# Editing a nanobody against ribonuclease T1

The target was ribonuclease T1 from Pleosporales: MRFFAMTALLGLSVSALPTVENSVVARSASPEAIAEAVAESARLYARGKDIKYASMPSSNAACPATARYGAHTYTDNQIKVAFLGGAGLTAEGKQLGTNAYPHKYNSNQVLPNGCGSETQEFPILFDNDLYTGGSVQEVPDRVLYEAKDKGKNLLIKYCGVIRHGDGRDFVNCP

The starting nanobody, numbered sequentially along its chain, was: QVQLVESGGGLVQAGGSLRLSCAASGSTFSTRTIGWYRQAPGKQRELVAAITNNGFTIYADSVKGRFTLSRDNAKNTVYLQMNSLKPEDTAVYYCNVLGPTDYWGQGTQVTVSS

Backbone model:
Amino acid sequence: MRFFAMTALLGLSVSALPTVENSVVARSASPEAIAEAVAESARLYARGKDIKYASMPSSNAACPATARYGAHTYTDNQIKVAFLGGAGLTAEGKQLGTNAYPHKYNSNQVLPNGCGSETQEFPILFDNDLYTGGSVQEVPDRVLYEAKDKGKNLLIKYCGVIRHGDGRDFVNCP
Amino acid sequence: QVQLVESGGGLVQAGGSLRLSCAASGSTFSTRTIGWYRQAPGKQRELVAAITNNGFTIYADSVKGRFTLSRDNAKNTVYLQMNSLKPEDTAVYYCNVLGPTDYWGQGTQVTVSS
Repeated sequence: MRFFAMTALLGLSVSALPTVENSVVARSASPEAIAEAVAESARLYARGKDIKYASMPSSNAACPATARYGAHTYTDNQIKVAFLGGAGLTAEGKQLGTNAYPHKYNSNQVLPNGCGSETQEFPILFDNDLYTGGSVQEVPDRVLYEAKDKGKNLLIKYCGVIRHGDGRDFVNCP
Repeated sequence: QVQLVESGGGLVQAGGSLRLSCAASGSTFSTRTIGWYRQAPGKQRELVAAITNNGFTIYADSVKGRFTLSRDNAKNTVYLQMNSLKPEDTAVYYCNVLGPTDYWGQGTQVTVSS
């Protein structure tokens, strides 16, 4: 009761399902929308689920040169560390940095391994194996993985490495 | 929050073997990837090996074929079997959850004499 002001925010629990996203749409400076997204993520990936890795990185990934960044090849170990680091955070419902990584990958680009709408993205660094929450202005590359809730299991599948291209698209790092 | 305690370090001659143990307490052992790291004097801490909750392993190139990581979830313990040890393996060894962290235990010293 004493915390009505904090959460009950009110009528959010009362909002009709189609309109719950209203506060999220206004999100660009809305702490409430961010807090709701974090809380929902935590509820979906509550501690105690067994993580099952349906696939793992198994080879290097070669990101092509773009106008802003030279070609770069990540070793399979660098990719595994970034993938496992991101997947662990997803399983705990945690996010890093002002851009809140890992978060949902929101492109319609077709991914290797048939990954779809449950795909997450997490930064992978040129000279550091694990992103810790800093600026991504100079971090063009992402490891992608799909995370599906399968009841008592969280099924995690590696989807590949991608690079921000010169325009609005991403390129695969084969 | 997981707390991890390293043990099993010691002095060994080159070519010898040691087995390190990482005993965990707390709630997240069964869901997280556990890594072994090492830090030689004057060098940065580096990942040596990691094992997922279901037994998938990764190894640094410098230790592949010599080190073997295993996990006993019933005992909340990870083991690093180190064979064919070299003087270059001399370091303080730490275990930790794979992921961003500033929290480190005391580690266990491994010294390989030539």

All structures and binding outcomes here came from computation, and none was confirmed by experiment.

## T31L

The CDR1 edit T31L left predicted binding essentially unchanged. The binder's T31 had only grazed target K49 and I51, whereas leucine rested against target D50 in a shifted pose. The new contact brought no net benefit, and the starting nanobody remained the best design so far.

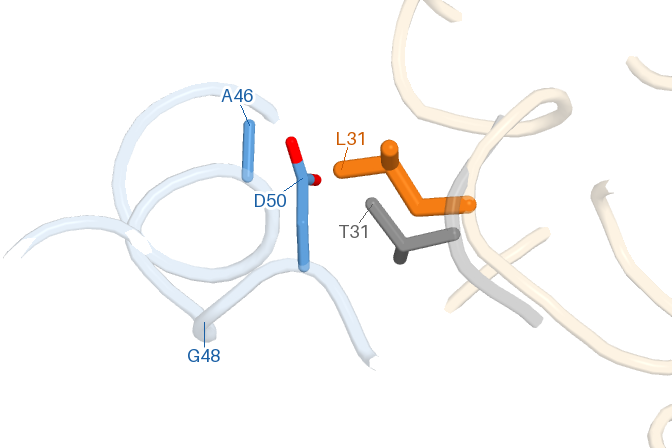
T31L near target A46, G48 and D50, with the old binder overlaid on the new pose, the old side chain in gray, the new in orange and target residues in blue. The close-ups each come from a single predicted structure, whose polar contacts are dashed; the text follows the consensus of the predictions, so the two can differ.

## I58L

In CDR2, I58L made no appreciable difference to predicted binding. Isoleucine had lain against K80 and L84 on a target helix. Leucine, which branches farther from the backbone, kept the contact with K80 but lost the packing against L84 as the pose moved. Isoleucine was retained.

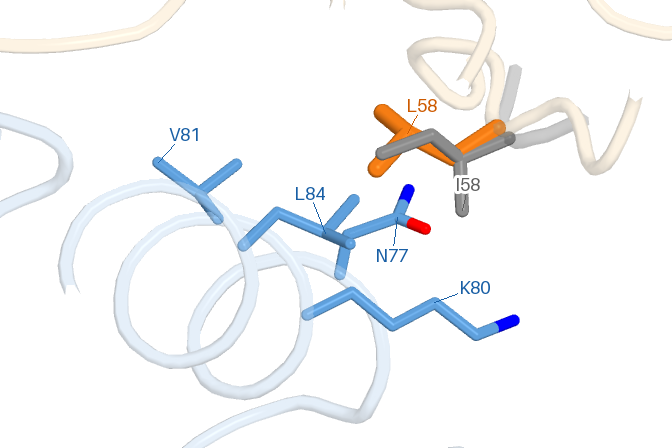
I58L beside target N77, K80, V81 and L84.

## T28N/N53M

Combining T28N in CDR1 with N53M in CDR2 was computed to be strongly unfavorable. The binder's T28 had made only glancing contact with target R47 and E92, while its N53 had formed a hydrogen bond to the backbone of target I51. The variant could not be placed reliably on the target. Methionine cannot reproduce the hydrogen bonding of an amide, which made N53M a plausible cause, but the edits were not tested separately. Both were dropped.

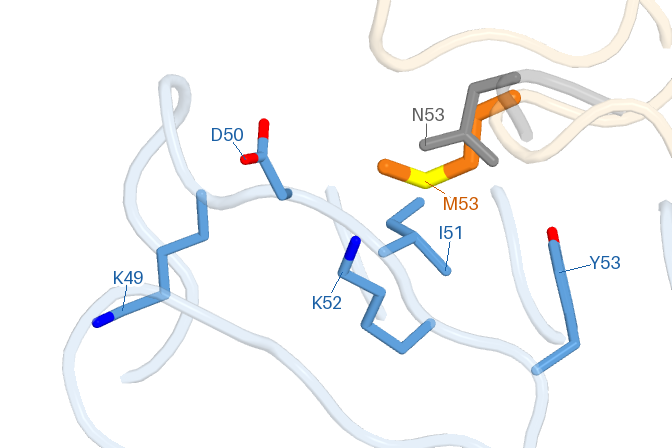
N53M, overlaid on the earlier pose, with target residues K49 through Y53.

## G55D/P100R

Predicted binding was about the same with G55D in CDR2 and P100R in CDR3. Binder position 55 had no stable contact as either residue. The binder's P100 had nestled against target L96, L130 and T132, whereas arginine merely brushed target L89 and E92.

The pose shifted and contacts appeared elsewhere: binder T31 met target D50, binder R32 formed a hydrogen bond to the backbone of target K49, and binder F56 met target K80. These may have offset the lost proline packing. Neither edit was kept.

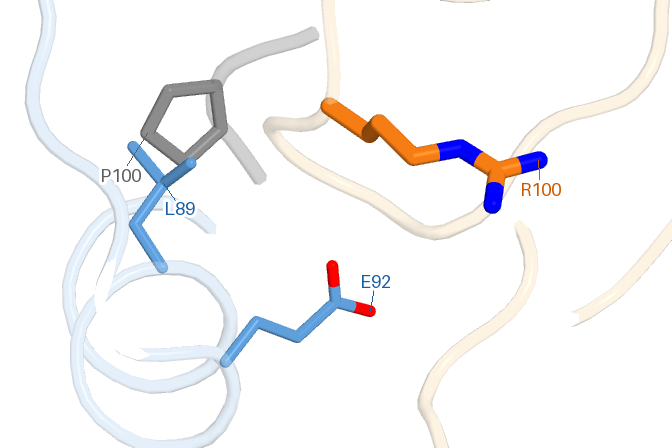
P100R near target L89 and E92, with the old binder overlaid on the new pose.

## N54D

The CDR2 edit N54D was predicted to improve binding. Asparagine and aspartate both touched target Y53 only lightly, so the direct contacts did not explain the gain. The pose shifted, perhaps in response to a new negative charge near target K52, although no salt bridge formed there. This variant became the best design so far.

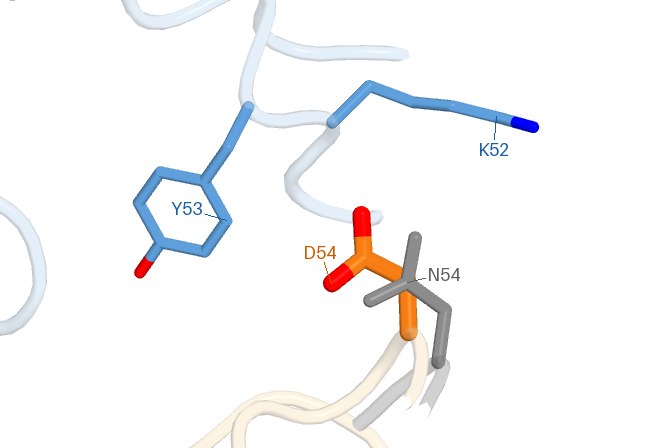
N54D near target K52 and Y53, with the old binder overlaid on the new pose.

## T31I/R32K

Added to N54D, the CDR1 pair T31I/R32K was computed to be favorable. Isoleucine, like threonine before it, skimmed target K49, D50 and I51. The binder's R32 had leaned against target G88 and E92 and formed a salt bridge with E92; the slimmer lysine kept the salt bridge without the packing.

The pose moved again, and binder D54 gained a hydrogen bond to the backbone of target Y53. Part of the benefit may therefore have come from a better seating of CDR2, though neither edit could be credited alone. Both were carried forward, making T31I/R32K/N54D the best design so far.

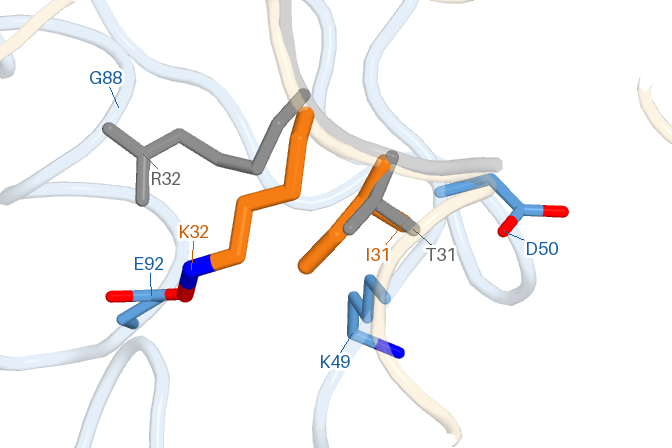
T31I/R32K with target K49, D50, G88 and E92.

## L98P

Predicted binding was sharply reduced by L98P in CDR3. Leucine had made a hydrophobic contact with L84 on the target helix, and with proline no dependable pose emerged. Proline has a shorter reach and constrains the backbone, so it may have removed that contact or distorted the loop. The edit was discarded.

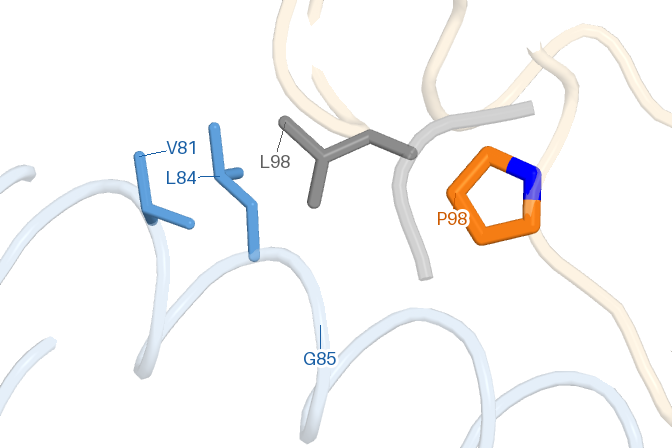
L98P, overlaid on the earlier pose, with target V81, L84 and G85.

## I31Q

Back in CDR1, I31Q was predicted to impair binding. Isoleucine had lightly touched target K49, D50 and I51, while glutamine lightly touched G48, K49 and D50 and no longer reached I51. A branched, nonpolar side chain may have suited the target's I51 better than a flexible amide, although such faint contacts were thin evidence. The binder kept I31.

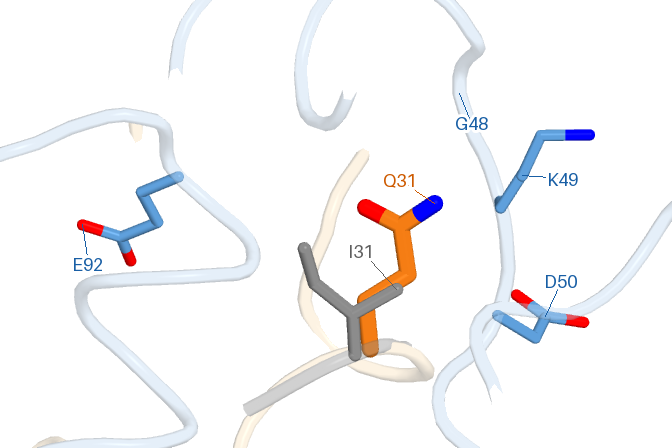
I31Q with target G48, K49, D50 and E92.

## T33M

The CDR1 edit T33M was computed to be highly unfavorable. Threonine had sat just within reach of target Y53 and L84, and the methionine variant had no trustworthy placement. Because binder T52 already packed against those same residues, there may have been little room for a longer side chain. Light contact evidently did not mean that a position was free to change, and T33 stayed.

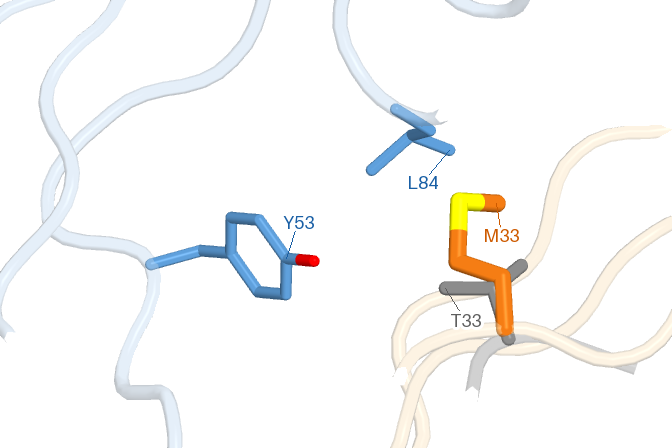
T33M, overlaid on the earlier pose, with target Y53 and L84.

## P100G

With P100G in CDR3, predicted binding was reduced. In the best design so far, the proline ring fitted against target L89, L96 and T132. Glycine made no lasting contact, and the hydrogen bond from binder D54 to the backbone of target Y53 also disappeared. Removing the ring probably cost both nonpolar surface and loop rigidity, with effects that reached CDR2. Proline was retained.

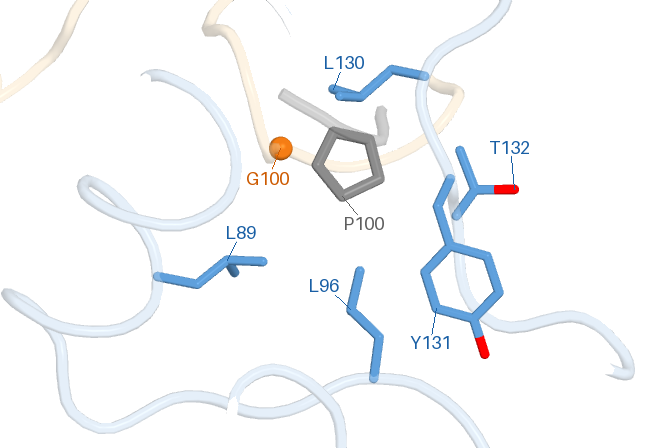
P100G with target L89, L96, L130, Y131 and T132.

## N53W

The CDR2 edit N53W was predicted to impair binding severely. Asparagine had supplied the hydrogen bond to the backbone of I51 in a target strand, and the tryptophan variant could not be positioned with confidence. Like the earlier variant containing N53M, this suggested that the strand called for a compact polar partner rather than a large, mostly nonpolar one. The edit was not kept.

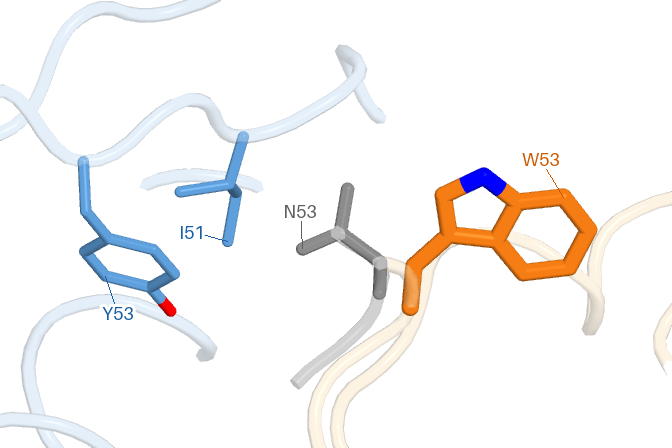
N53W with target I51 and Y53.

## F56L

Also in CDR2, F56L was computed to be unfavorable. Phenylalanine had rested against target M56. Leucine contacted both M56 and target Y53, but binder P100 lost its packing against target L89. An added local contact thus did not ensure a better interface, and the aromatic ring may have helped to seat the binder as a whole. Phenylalanine stayed.

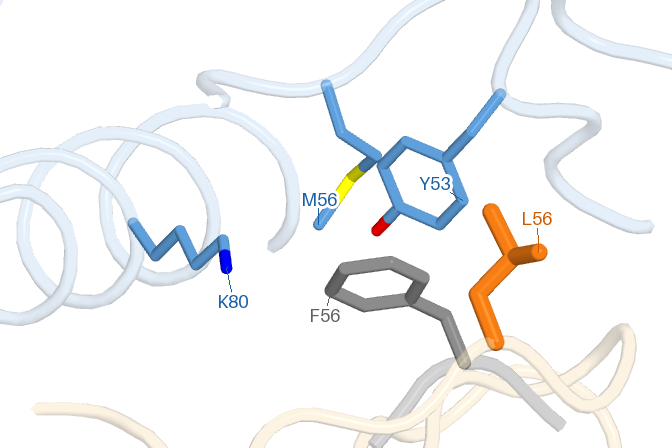
F56L with target Y53, M56 and K80.

## G99A

Predicted binding was effectively unchanged by G99A in CDR3. Glycine and alanine each just reached target L130, and the neighboring binder residue P100 gained packing against it. The extra methyl group was accommodated without clear advantage, and the edit was not carried forward.

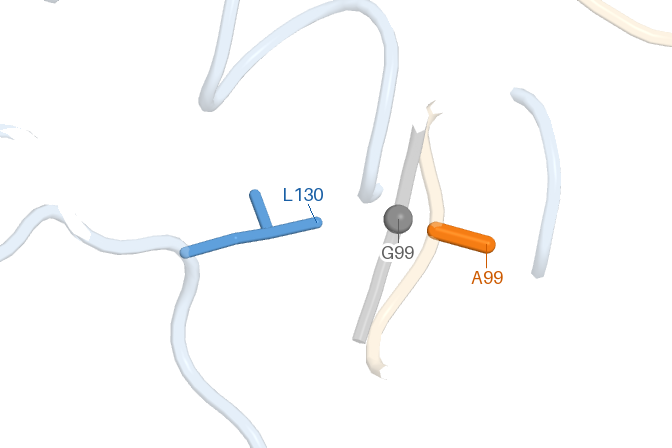
G99A beside target L130.

## L98W

The CDR3 edit L98W greatly reduced predicted binding. Where leucine had fitted against target L84, tryptophan gave no reliable complex. The indole was probably too bulky for the space beside the helix. Together with L98P, this suggested that the position depended on size and shape as well as hydrophobicity. Leucine was retained.

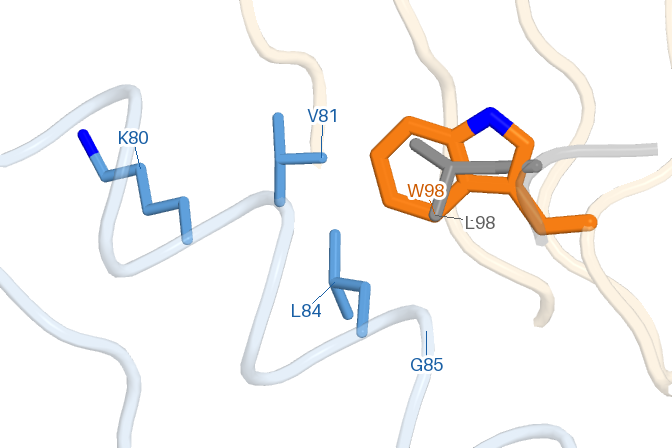
L98W, overlaid on the earlier pose, with target K80, V81, L84 and G85.

## T33W/D54R

Pairing T33W in CDR1 with D54R in CDR2 was computed to be very unfavorable. The binder's T33 had grazed target Y53 and L84, and its D54 had bonded to the backbone of Y53. No credible pose was found for the variant. Tryptophan may have crowded the site, as methionine seemed to, while arginine reversed a charge near target K52 and may have broken the hydrogen bond. Their contributions could not be separated, and both edits were dropped.

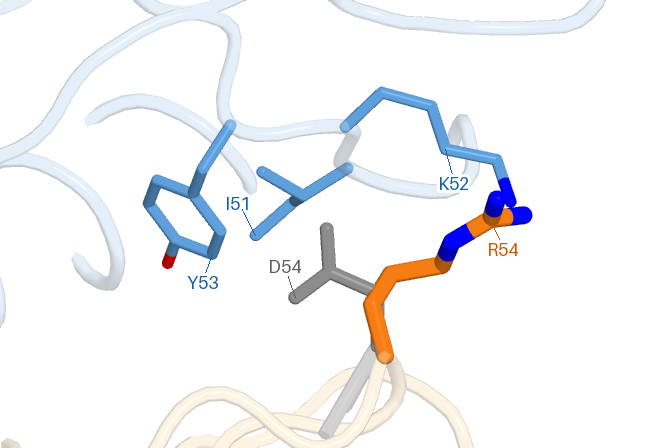
D54R, overlaid on the earlier pose, with target I51, K52 and Y53.

## F56W

Predicted binding was improved by F56W in CDR2. Tryptophan preserved the packing against target M56 and added a hydrogen bond to the backbone of target Y53. Elsewhere, binder I31 settled against target I51. Unlike phenylalanine or leucine, tryptophan offers an NH donor along with a broad aromatic face, which probably suited a site where exposed backbone lay beside a methionine. The edit joined the best design so far.

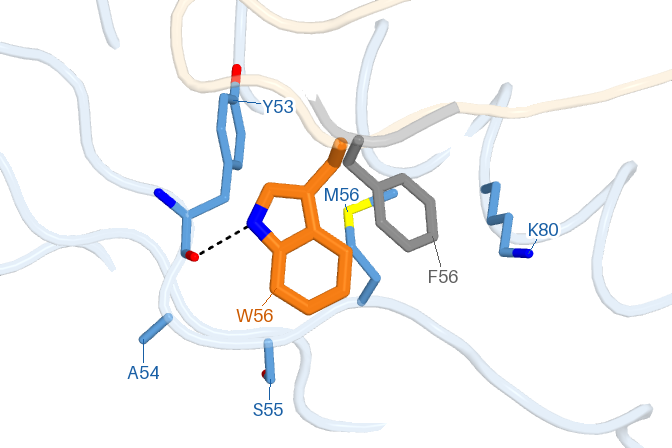
F56W with target Y53, A54, S55, M56 and K80.

## I34M

The CDR1 edit I34M was computed to be roughly neutral. Neither residue made a persistent contact with the target, consistent with a position that usually points into the nanobody core. Isoleucine was kept.

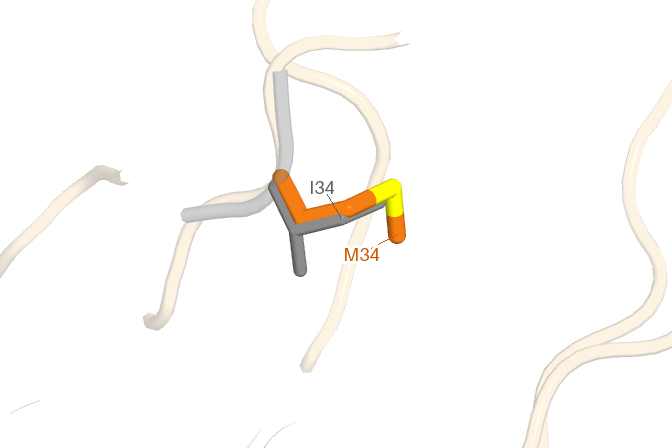
I34M, with no target residue close enough to be drawn.

## T101S

With T101S in CDR3, predicted binding stayed about level. Neither threonine nor serine engaged the target steadily, so removing a methyl group apparently mattered little. The edit was not adopted.

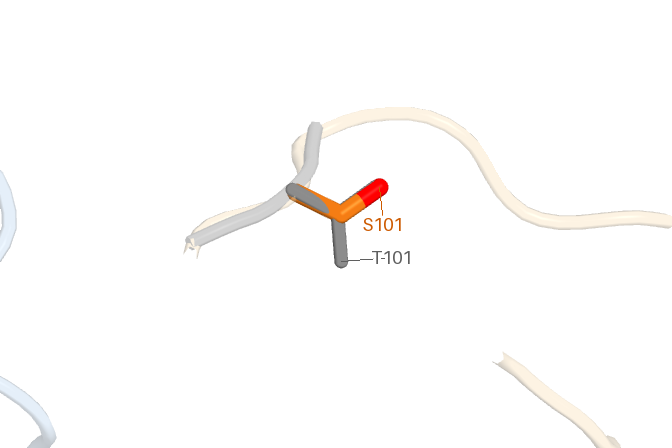
T101S, with no target residue near enough to be shown.

## The final design: T31I/R32K/N54D/F56W

The best design overall was predicted to bind far better than the starting nanobody, and its interface was modelled with confidence. Its sequence was: QVQLVESGGGLVQAGGSLRLSCAASGSTFSIKTIGWYRQAPGKQRELVAAITNDGWTIYADSVKGRFTLSRDNAKNTVYLQMNSLKPEDTAVYYCNVLGPTDYWGQGTQVTVSS

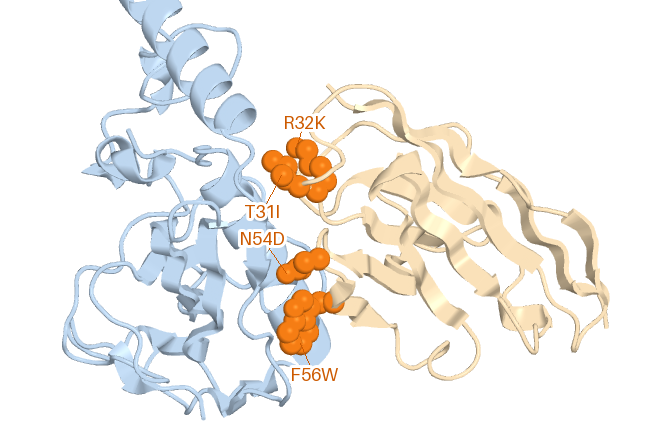
The final complex, with the target in pale blue, the binder in pale orange and the side chains of T31I/R32K/N54D/F56W as orange spheres.

## What the predictions favored

Along the target segment from I51 to M56, the predictions favored a binder that offered hydrogen bonds to the backbone. Compact polar residues served at binder N53 and D54, and an aromatic donor at W56, which also covered target M56. Binder I31 added nonpolar packing against target I51, and binder T28 lay against target Y45.

On the target helix, the predictions favored moderately sized side chains. Binder T52, I58 and L98 gathered around target L84, and binder Y59 made a backbone hydrogen bond to target N77. A positive residue at binder position 32 paired with target E92, while the rigid ring of binder P100 covered target L89, L96 and T132.

The changes to avoid in the binder were bulky residues at positions 33, 53 and 98 and proline at 98, followed by the less damaging glutamine at 31, leucine at 56 and glycine at 100. Conservative edits at 34, 58, 99 and 101 were tolerated but offered no predicted gain.